User: My target is a cell division regulatory protein: MDITLEQPARARLITADEQELPASATLRYSSADPLAVHIEFPAEVSLDGECVTWTFARSLLAEGLRGPAGDGDVHIWPCGRARTVLEFHSPYGLALLRFDSSALRRFLMRSHAVVAVGQEDVGSAVDEGLSALFGSV

My starting minibinder is: MRIELSATPEEVTFKLEHKGEERVIRIPIYEVSLERVYEALRELLKGVEFSEEEKEELRRQARELARDGLMIAYQLGVEEGPEGLNSRKR

Here is the predicted structure of the unmutated complex.
């Protein structure tokens, strides 16, 4: 049985002209995809005008709350004691979204209640799929 | 028999070497998910005859490779936009 955590979060989109726009997001974690977290943005805040979801490692979020992290399209870094910036690189440009660090830490802790750190198991689903592929006894 | 994982910033590659033959499945990094990795492994192994010993080794290797492939993509981050199955303009 899959368990899904959803948490609404308020963010601030930081634009190139130094304005901050309110942005709503949904933070999501599922036991069915235990290595990753998902952040869903409605069309109003995406660079291409469409709803978008970013998926990245739960461990990357944990690292980014403690200091600058990320080597790909998602970079995360603390901005003072109370805020954390998520930097997204897409074909349409760079987006900077600032979240309350406490909201991100709360989401992370709640996700650990769903699947504890070190207990992220993708192997059971793979085993079941391979058993079906090889036939049944 | 051997299953291999390799990755670049643009894609994850699964390769099967078995009885002198080679199969390769590539997944663009921004399409990687648990389901896509599972589908790739199923396609990689479809229609191939394995001994019972080979099947057990495949389960072990597939578990390791699925975890490794997902972590490579998730550490970089993946955008899932509205173009889902129609991802021609990425």
């Amino acid at each position: 049985m899959d368990i899904t955590l959803e948490q609404p979060a308020r963010a601030r989109l930081i634009t190139a002209d130094e304005q901050e726009l309110p942005a709503s997001a949904t933070l999501r974690y599922s036991s069915a995809d235990p290595l990753a977290v998902h952040i869903e943005f409605p069309a109003e805040v995406s660079l291409d005008g469409e709803c978008v979801t970013w998926t990245f490692a739960r461990s990357l979020l944990a690292e980014g709350l403690r200091g600058p992290a990320g080597d790909g399209d998602v970079h995360i870094w603390p901005c003072g004691r109370a805020r954390t910036v998520l930097e997204f690189h897409s074909p349409y440009g760079l987006a900077l979204l600032r979240f309350d660090s406490s909201a991100l830490r709360r989401f992370l802790m709640r996700s650990h209640a769903v699947v504890a750190v070190g207990q992220e198991d993708v192997g059971s689903a793979v085993d079941e799929g391979l058993s079906a592929l090889f036939g049944s006894v | 028999m051997r299953i291999e994982l390799s990755a670049t910033p643009e894609e994850v590659t699964f390769k099967l070497e078995h009885k002198g033959e080679e199969r390769v499945i590539r997944i663009p990094i921004y399409e990687v998910s648990l389901e896509r990795v599972y589908e790739a492994l199923r396609e990689l192994l479809k229609g191939v005859e394995f001994s019972e010993e080979e099947k057990e080794e495949l389960r072990r290797q597939a578990r390791e490779l699925a975890r490794d492939g997902l972590m490579i993509a998730y550490q970089l981050g993946v955008e899932e936009g509205p173009e889902g199955l129609n991802s021609r303009k990425r």

How does it sit on the target?

Reply: All structures and binding effects here are computed predictions, not laboratory measurements. The binder's second helix lies along the target's helical stretch from V122 to F134, then reaches target L35 and A57. Binder L76, V78 and E80 form backbone hydrogen bonds with the target's strand region, while the first helix adds contacts through L34 and Y38.

User: Binder V78 makes a backbone hydrogen bond with target T55. Does V78Y favour or disfavour binding?

Reply: It strongly favours predicted binding and becomes the baseline, the design on which further changes are made. Y78 keeps the backbone bond and also packs against T55, while binder E80 gains contact with target T53. The broad ring probably covers the strand better than valine.

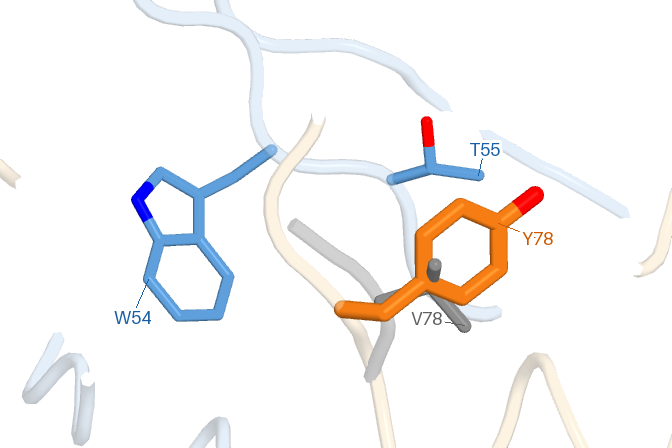
V78Y beside target W54 and T55, with the old side chain gray, the new one orange and target residues blue. These views use one predicted model apiece and draw its polar contacts as dashes; some don't hold up in repeat predictions, and the text doesn't count them.

User: Binder loop residue L85 has no lasting target contact. Does L85R make the binder stickier?

Reply: No, it is predicted to be less sticky, so L85 stays. Arginine finds no steady partner either, and the contacts leave the decline unexplained.

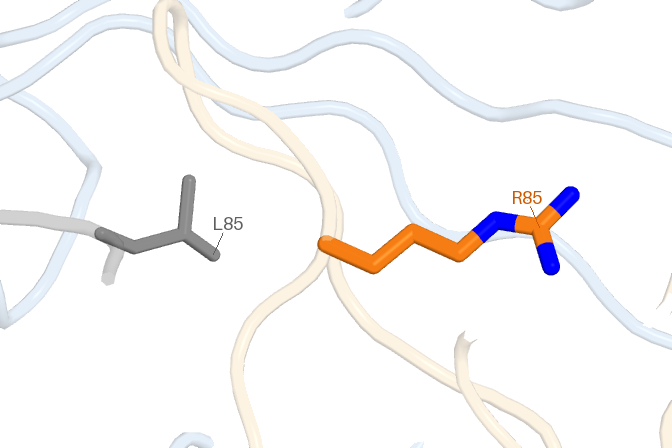
L85R, with the old binder laid onto the new pose and no target residue close enough to draw.

User: A62, in the binder's second helix, grazes target V126 and L130. Should I expect A62M to boost binding?

Reply: No, expect a decline. M62 packs against target L130, but binder L45 trades L130 for target L133, and binder L34 and K46 lose contacts. The larger side chain may displace its neighbours, and alanine is kept.

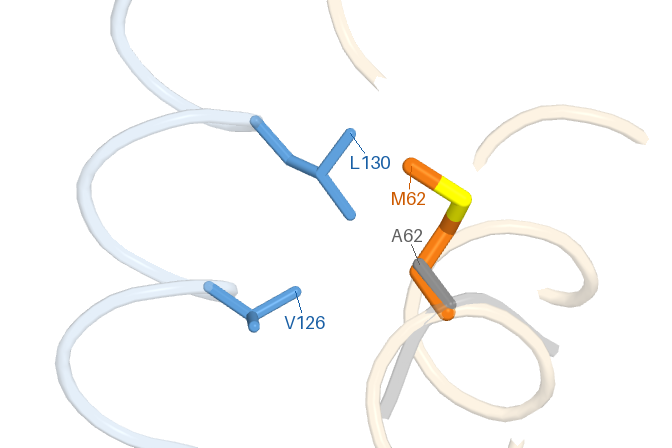
A62M with target V126 and L130.

User: In the binder's loop, P82 and L85 lack steady contacts, and E83 sits near the like-charged target D48. Would P82Y+E83K+L85R be preferred over the baseline?

Reply: No, neither is predicted to bind better, so the baseline stands. Y82 rests against target P91 and Y92, hydrogen bonding to the latter, and R85 forms a salt bridge with D48. K83 removes the like-charge pairing but has no partner. These attractive-looking contacts bring no clear net gain.

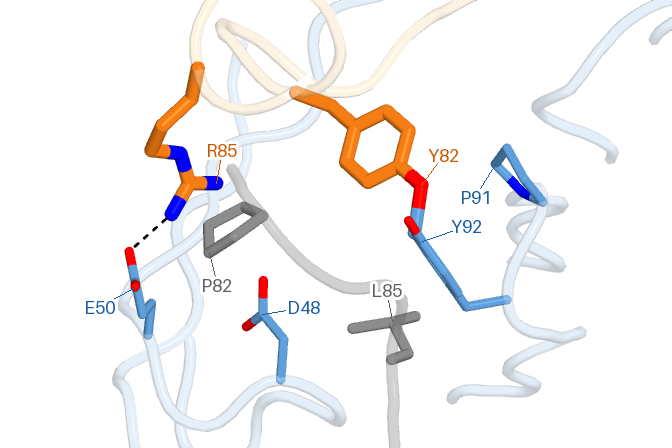
L85R and P82Y with target D48, E50, P91 and Y92, the old binder laid onto the new pose.

User: Back at the binder's unengaged L85, comment on whether L85M favours or disfavours binding.

Reply: It disfavours binding in the model and is dropped. Methionine also makes no lasting contact. Binder R59 gains packing against target L130, which does not explain the loss.

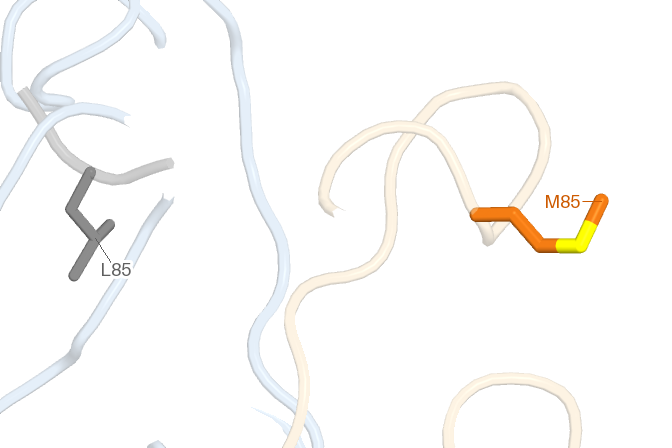
L85M, with the old binder overlaid on the new pose and no target residue within drawing range.

User: Binder K55 touches target F134, binder G77 skims target W54, T55, F56, D73 and V74, and binder L85 is free. Does K55M+G77S+L85F make it stickier?

Reply: No, it is predicted to be far less sticky and is discarded. No reliable bound arrangement emerges. Serine might crowd the space around glycine, but this step cannot assign blame to any single change.

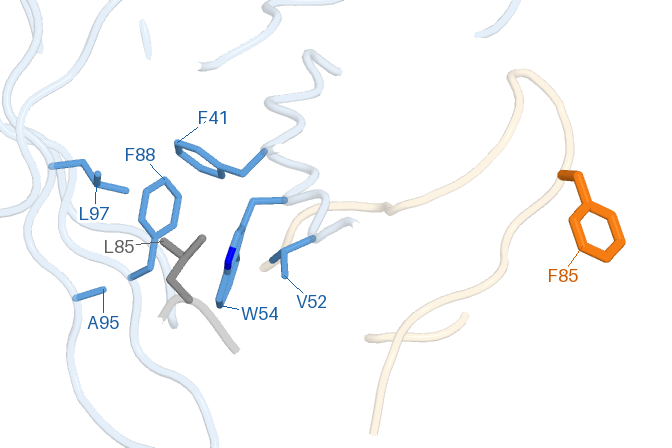
L85F, with the variant laid onto the earlier pose, near target F41, V52, W54, F88, A95 and L97.

User: Binder E83 still lies near the negative target D48. Should I expect a boost from E83D?

Reply: No, expect weaker binding, so E83 stays. The shorter aspartate has no steady contact, and binder L45 loses target L130. Easing that charge repulsion is apparently not enough.

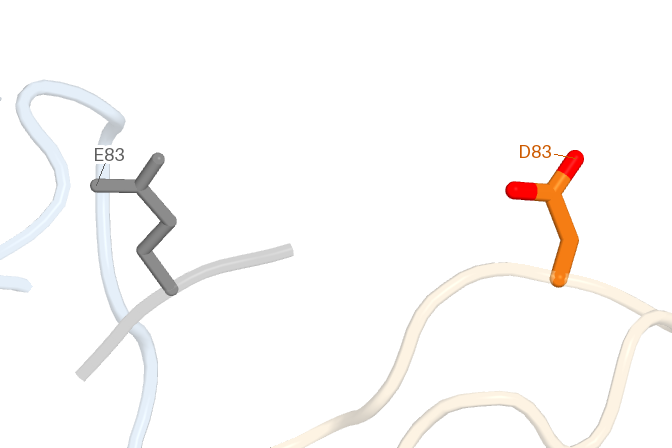
E83D, with the old binder laid onto the new pose and no target residue near enough to show.

User: Binder loop residue E79 lies against target V52 and W54. Would E79P be preferred?

Reply: No, the baseline is predicted to bind better. Proline keeps W54 but loses V52, perhaps because it has less reach and restricts the backbone between two hydrogen-bonded neighbours.

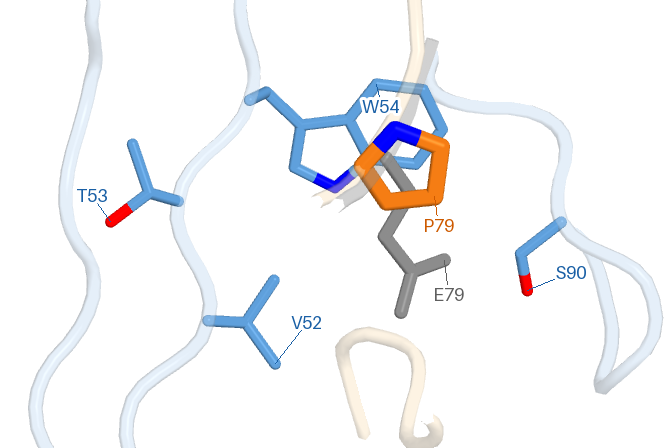
E79P with target V52, T53, W54 and S90.

User: Binder Y78 meets target T55 through packing and a backbone bond. Does Y78M favour or disfavour binding?

Reply: It disfavours predicted binding, so tyrosine remains. Methionine keeps both interactions, but binder E80 loses its packing on target T53, and contacts shift or vanish at binder L45 and K46. A flat ring may support this segment better than a flexible chain.

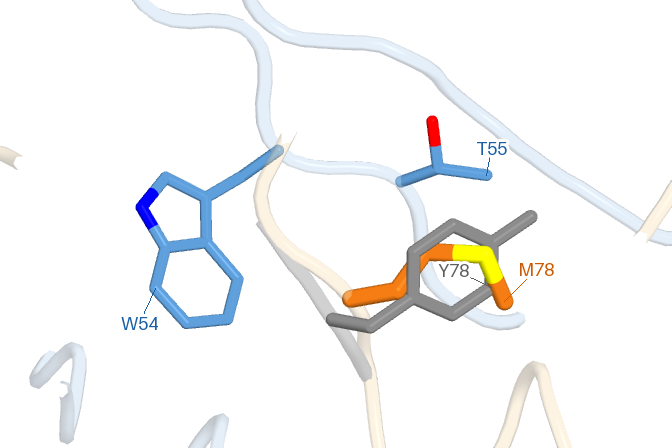
Y78M beside target W54 and T55.

User: M71, in the binder's second helix, touches target L35. Does M71Y make the binder stickier?

Reply: No, the prediction is much less sticky, and M71 stays. Tyrosine finds no stable contact, and binder R67 also loses L35. The rigid ring may fit poorly in this baseline.

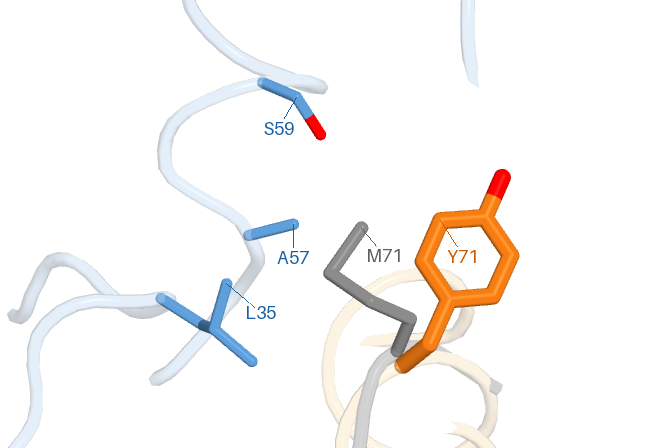
M71Y with target L35, A57 and S59.

User: Binder helix residue L58 touches target F134, while the binder's P82 and L85 remain unengaged. Should I expect L58A+P82Y+L85R to boost binding?

Reply: Yes, a boost is predicted, and this becomes the baseline. A58 still touches F134, R85 lies against target P91, and Y82 has no steady partner. Binder R42 gains target L133, while binder R63 loses packing on target D127. Alanine may let the helices settle differently, but it is never tried alone, so credit belongs to the combination.

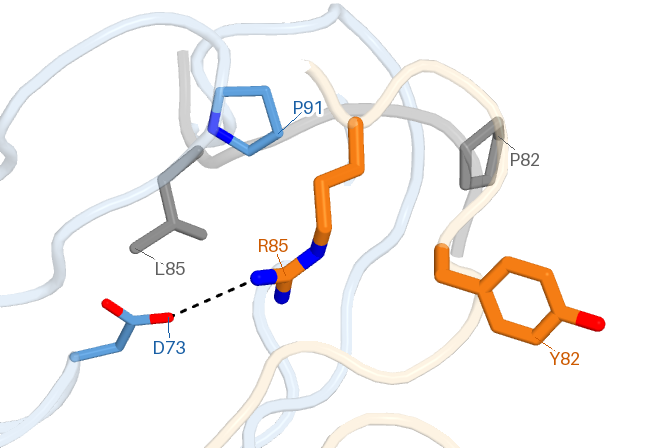
L85R and P82Y with target D73 and P91, the old binder overlaid on the new pose.

User: Binder Y74 touches target D33, L35, A36, T55, F56 and A57, hydrogen bonding to D33 and the A57 backbone. Would Y74V be preferred?

Reply: No, the baseline binds far better in the prediction. Valine retains A36, F56 and A57 but loses D33, L35 and T55, and binder R67 and L70 also let go of L35. Tyrosine probably supplies both the bulk to fill this site and a hydroxyl that reaches D33.

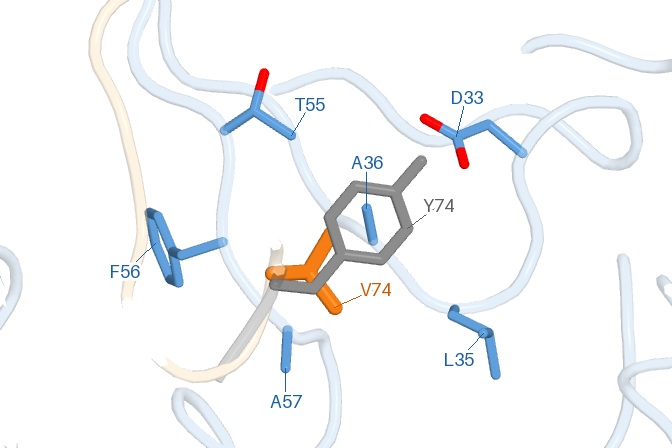
Y74V among target D33, L35, A36, T55, F56 and A57.

User: Binder G77, just past the second helix, brushes target T55, F56, D73 and V74. Comment on whether G77H favours binding.

Reply: It strongly disfavours modelled binding, so glycine stays. Histidine hydrogen bonds to D73, but the binder shifts. Despite some new contacts, backbone bonds break between binder L76 and target V74, and between binder Y78 and target T55. There seems to be no room for a large side chain.

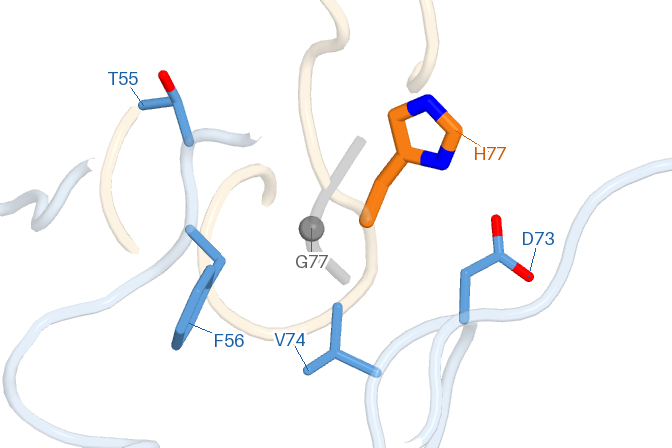
G77H with target T55, F56, D73 and V74.

User: Y38, in the binder's first helix, rests on target V126 and G129. Does Y38V make it stickier?

Reply: Yes, it is predicted to be stickier and becomes the baseline. V38 packs against target A125 and V126. Binder L34 gains A125 and binder R63 gains V126, although binder R59 loses target S131 and its salt bridge to target D127. A compact hydrophobic side chain probably nests better against this helix.

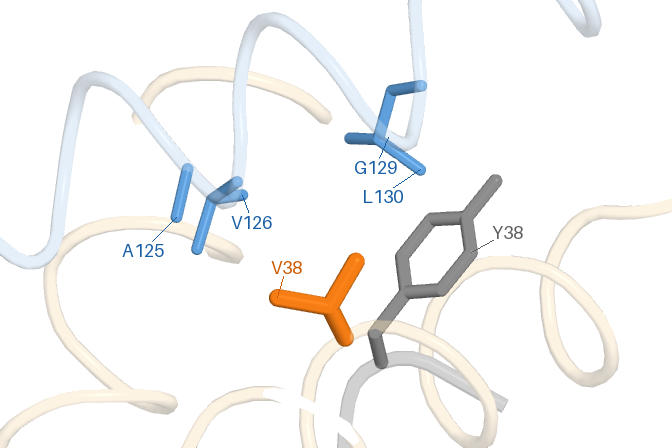
Y38V with target A125, V126, G129 and L130.

User: Along the second helix, binder R59 touches target F134, M71 touches target L35, and Q75 hydrogen bonds to target S59. Should I expect a boost from R59M+M71Q+Q75L?

Reply: No, expect little change, so the baseline holds. M59 packs against target L130 and F134, Q71 takes over the S59 bond, and L75 meets target A57. Positions 71 and 75 swap polar and hydrophobic roles, which may balance out.

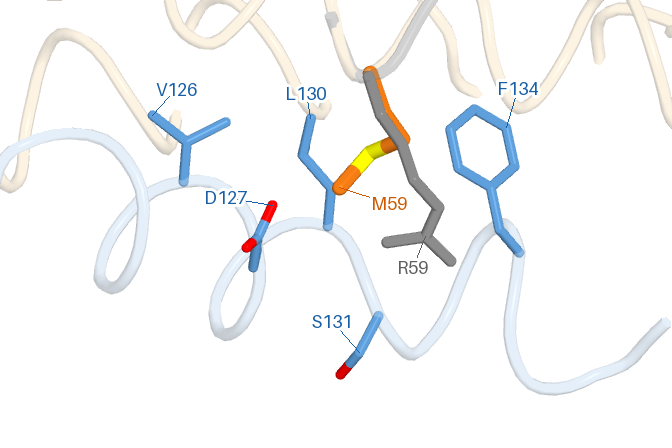
R59M with target V126, D127, L130, S131 and F134.

User: Binder Y78 still packs against and bonds to target T55. Would Y78W be preferred?

Reply: No, neither is predicted to bind better, and tyrosine is kept. Tryptophan preserves both interactions. Given the poorer results with valine and methionine, an aromatic face seems to be what matters.

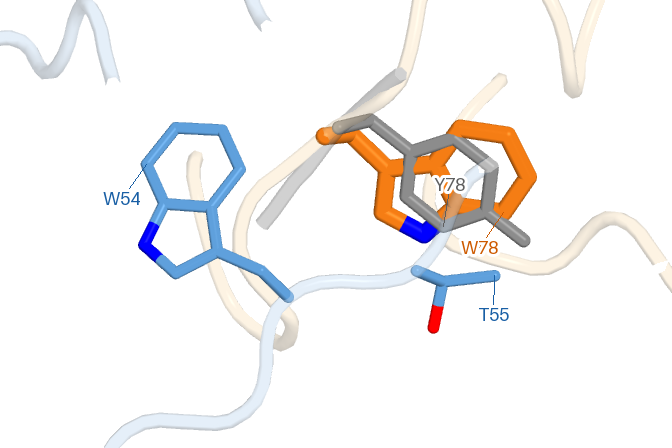
Y78W beside target W54 and T55.

User: Binder M71 touches target L35 in this baseline too. Does M71Y favour or disfavour binding here?

Reply: It does neither in the prediction, so M71 stays. Tyrosine again lacks a steady contact, and binder R59 gains a hydrogen bond to the backbone of target D127. This time binder R67 does not lose L35, so the earlier penalty may depend on the surrounding design.

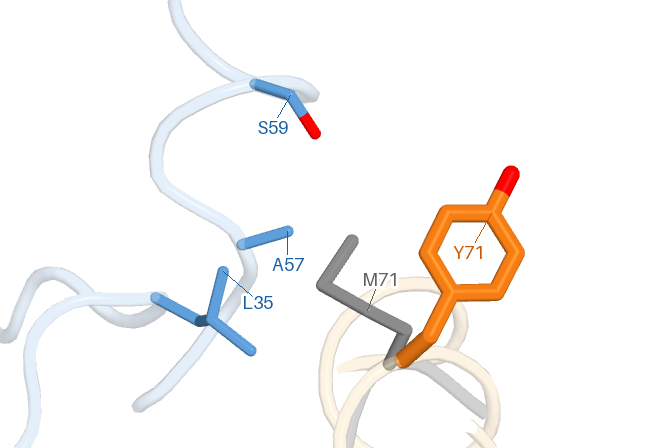
M71Y near target L35, A57 and S59.

User: Binder E79 touches target V52 and W54, close to the like-charged D48. Does E79W make the binder stickier?

Reply: No, it is modelled as about equally sticky and is not kept. Tryptophan retains V52 and W54 and adds target S90, P91 and Y92. However, binder E80 loses packing on target T53 and a hydrogen bond to target T55, possibly cancelling the gain.

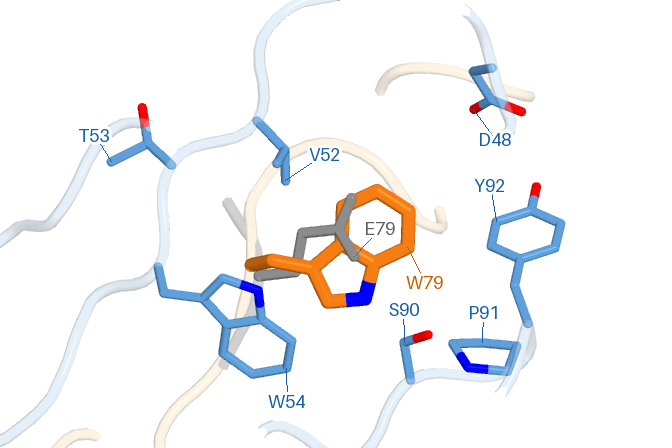
E79W with target D48, V52, T53, W54, S90, P91 and Y92.

User: Which design comes out best overall?

Reply: The one carrying Y38V+L58A+V78Y+P82Y+L85R, which is predicted to bind far better than the start: MRIELSATPEEVTFKLEHKGEERVIRIPIYEVSLERVVEALRELLKGVEFSEEEKEEARRQARELARDGLMIAYQLGYEEGYEGRNSRKR

In its confidently modelled interface, binder Y82 rests on target P91 and Y92, and binder R85 forms a salt bridge with target E50, though these loop contacts vary between predictions.

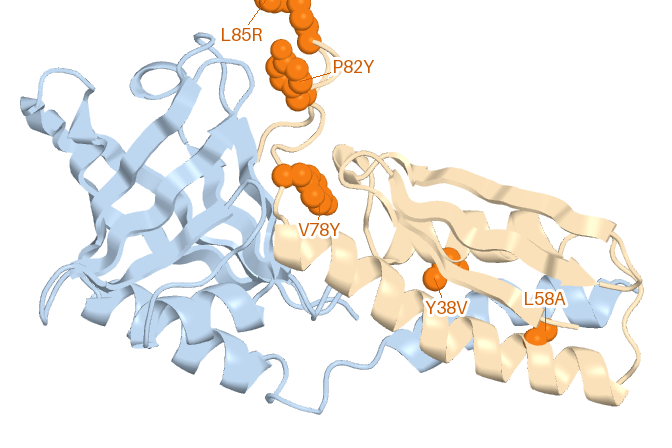
The whole final complex, with the target pale blue, the binder pale orange and side chains that differ from the start as orange spheres.

User: What does this target want from a binder?

Reply: At the target's strands, the predictions favour tyrosine at binder position 74, glycine at 77 and an aromatic ring at 78, with backbone hydrogen bonds from 76, 78 and 80. Against the target's helix, they favour compact side chains, valine at 38 and alanine at 62, with alanine at 58 supported only alongside Y82 and R85. Binder R63 and R67 pair with target D127 and E120, while binder L70 covers target L35 and V122.

The predictions argue against shrinking binder position 74, enlarging 62 or 77, or placing proline at 79, and tyrosine at 71 is neutral at best. Added contacts alone do not reliably improve predicted binding, especially when existing packing or backbone bonds are lost in exchange.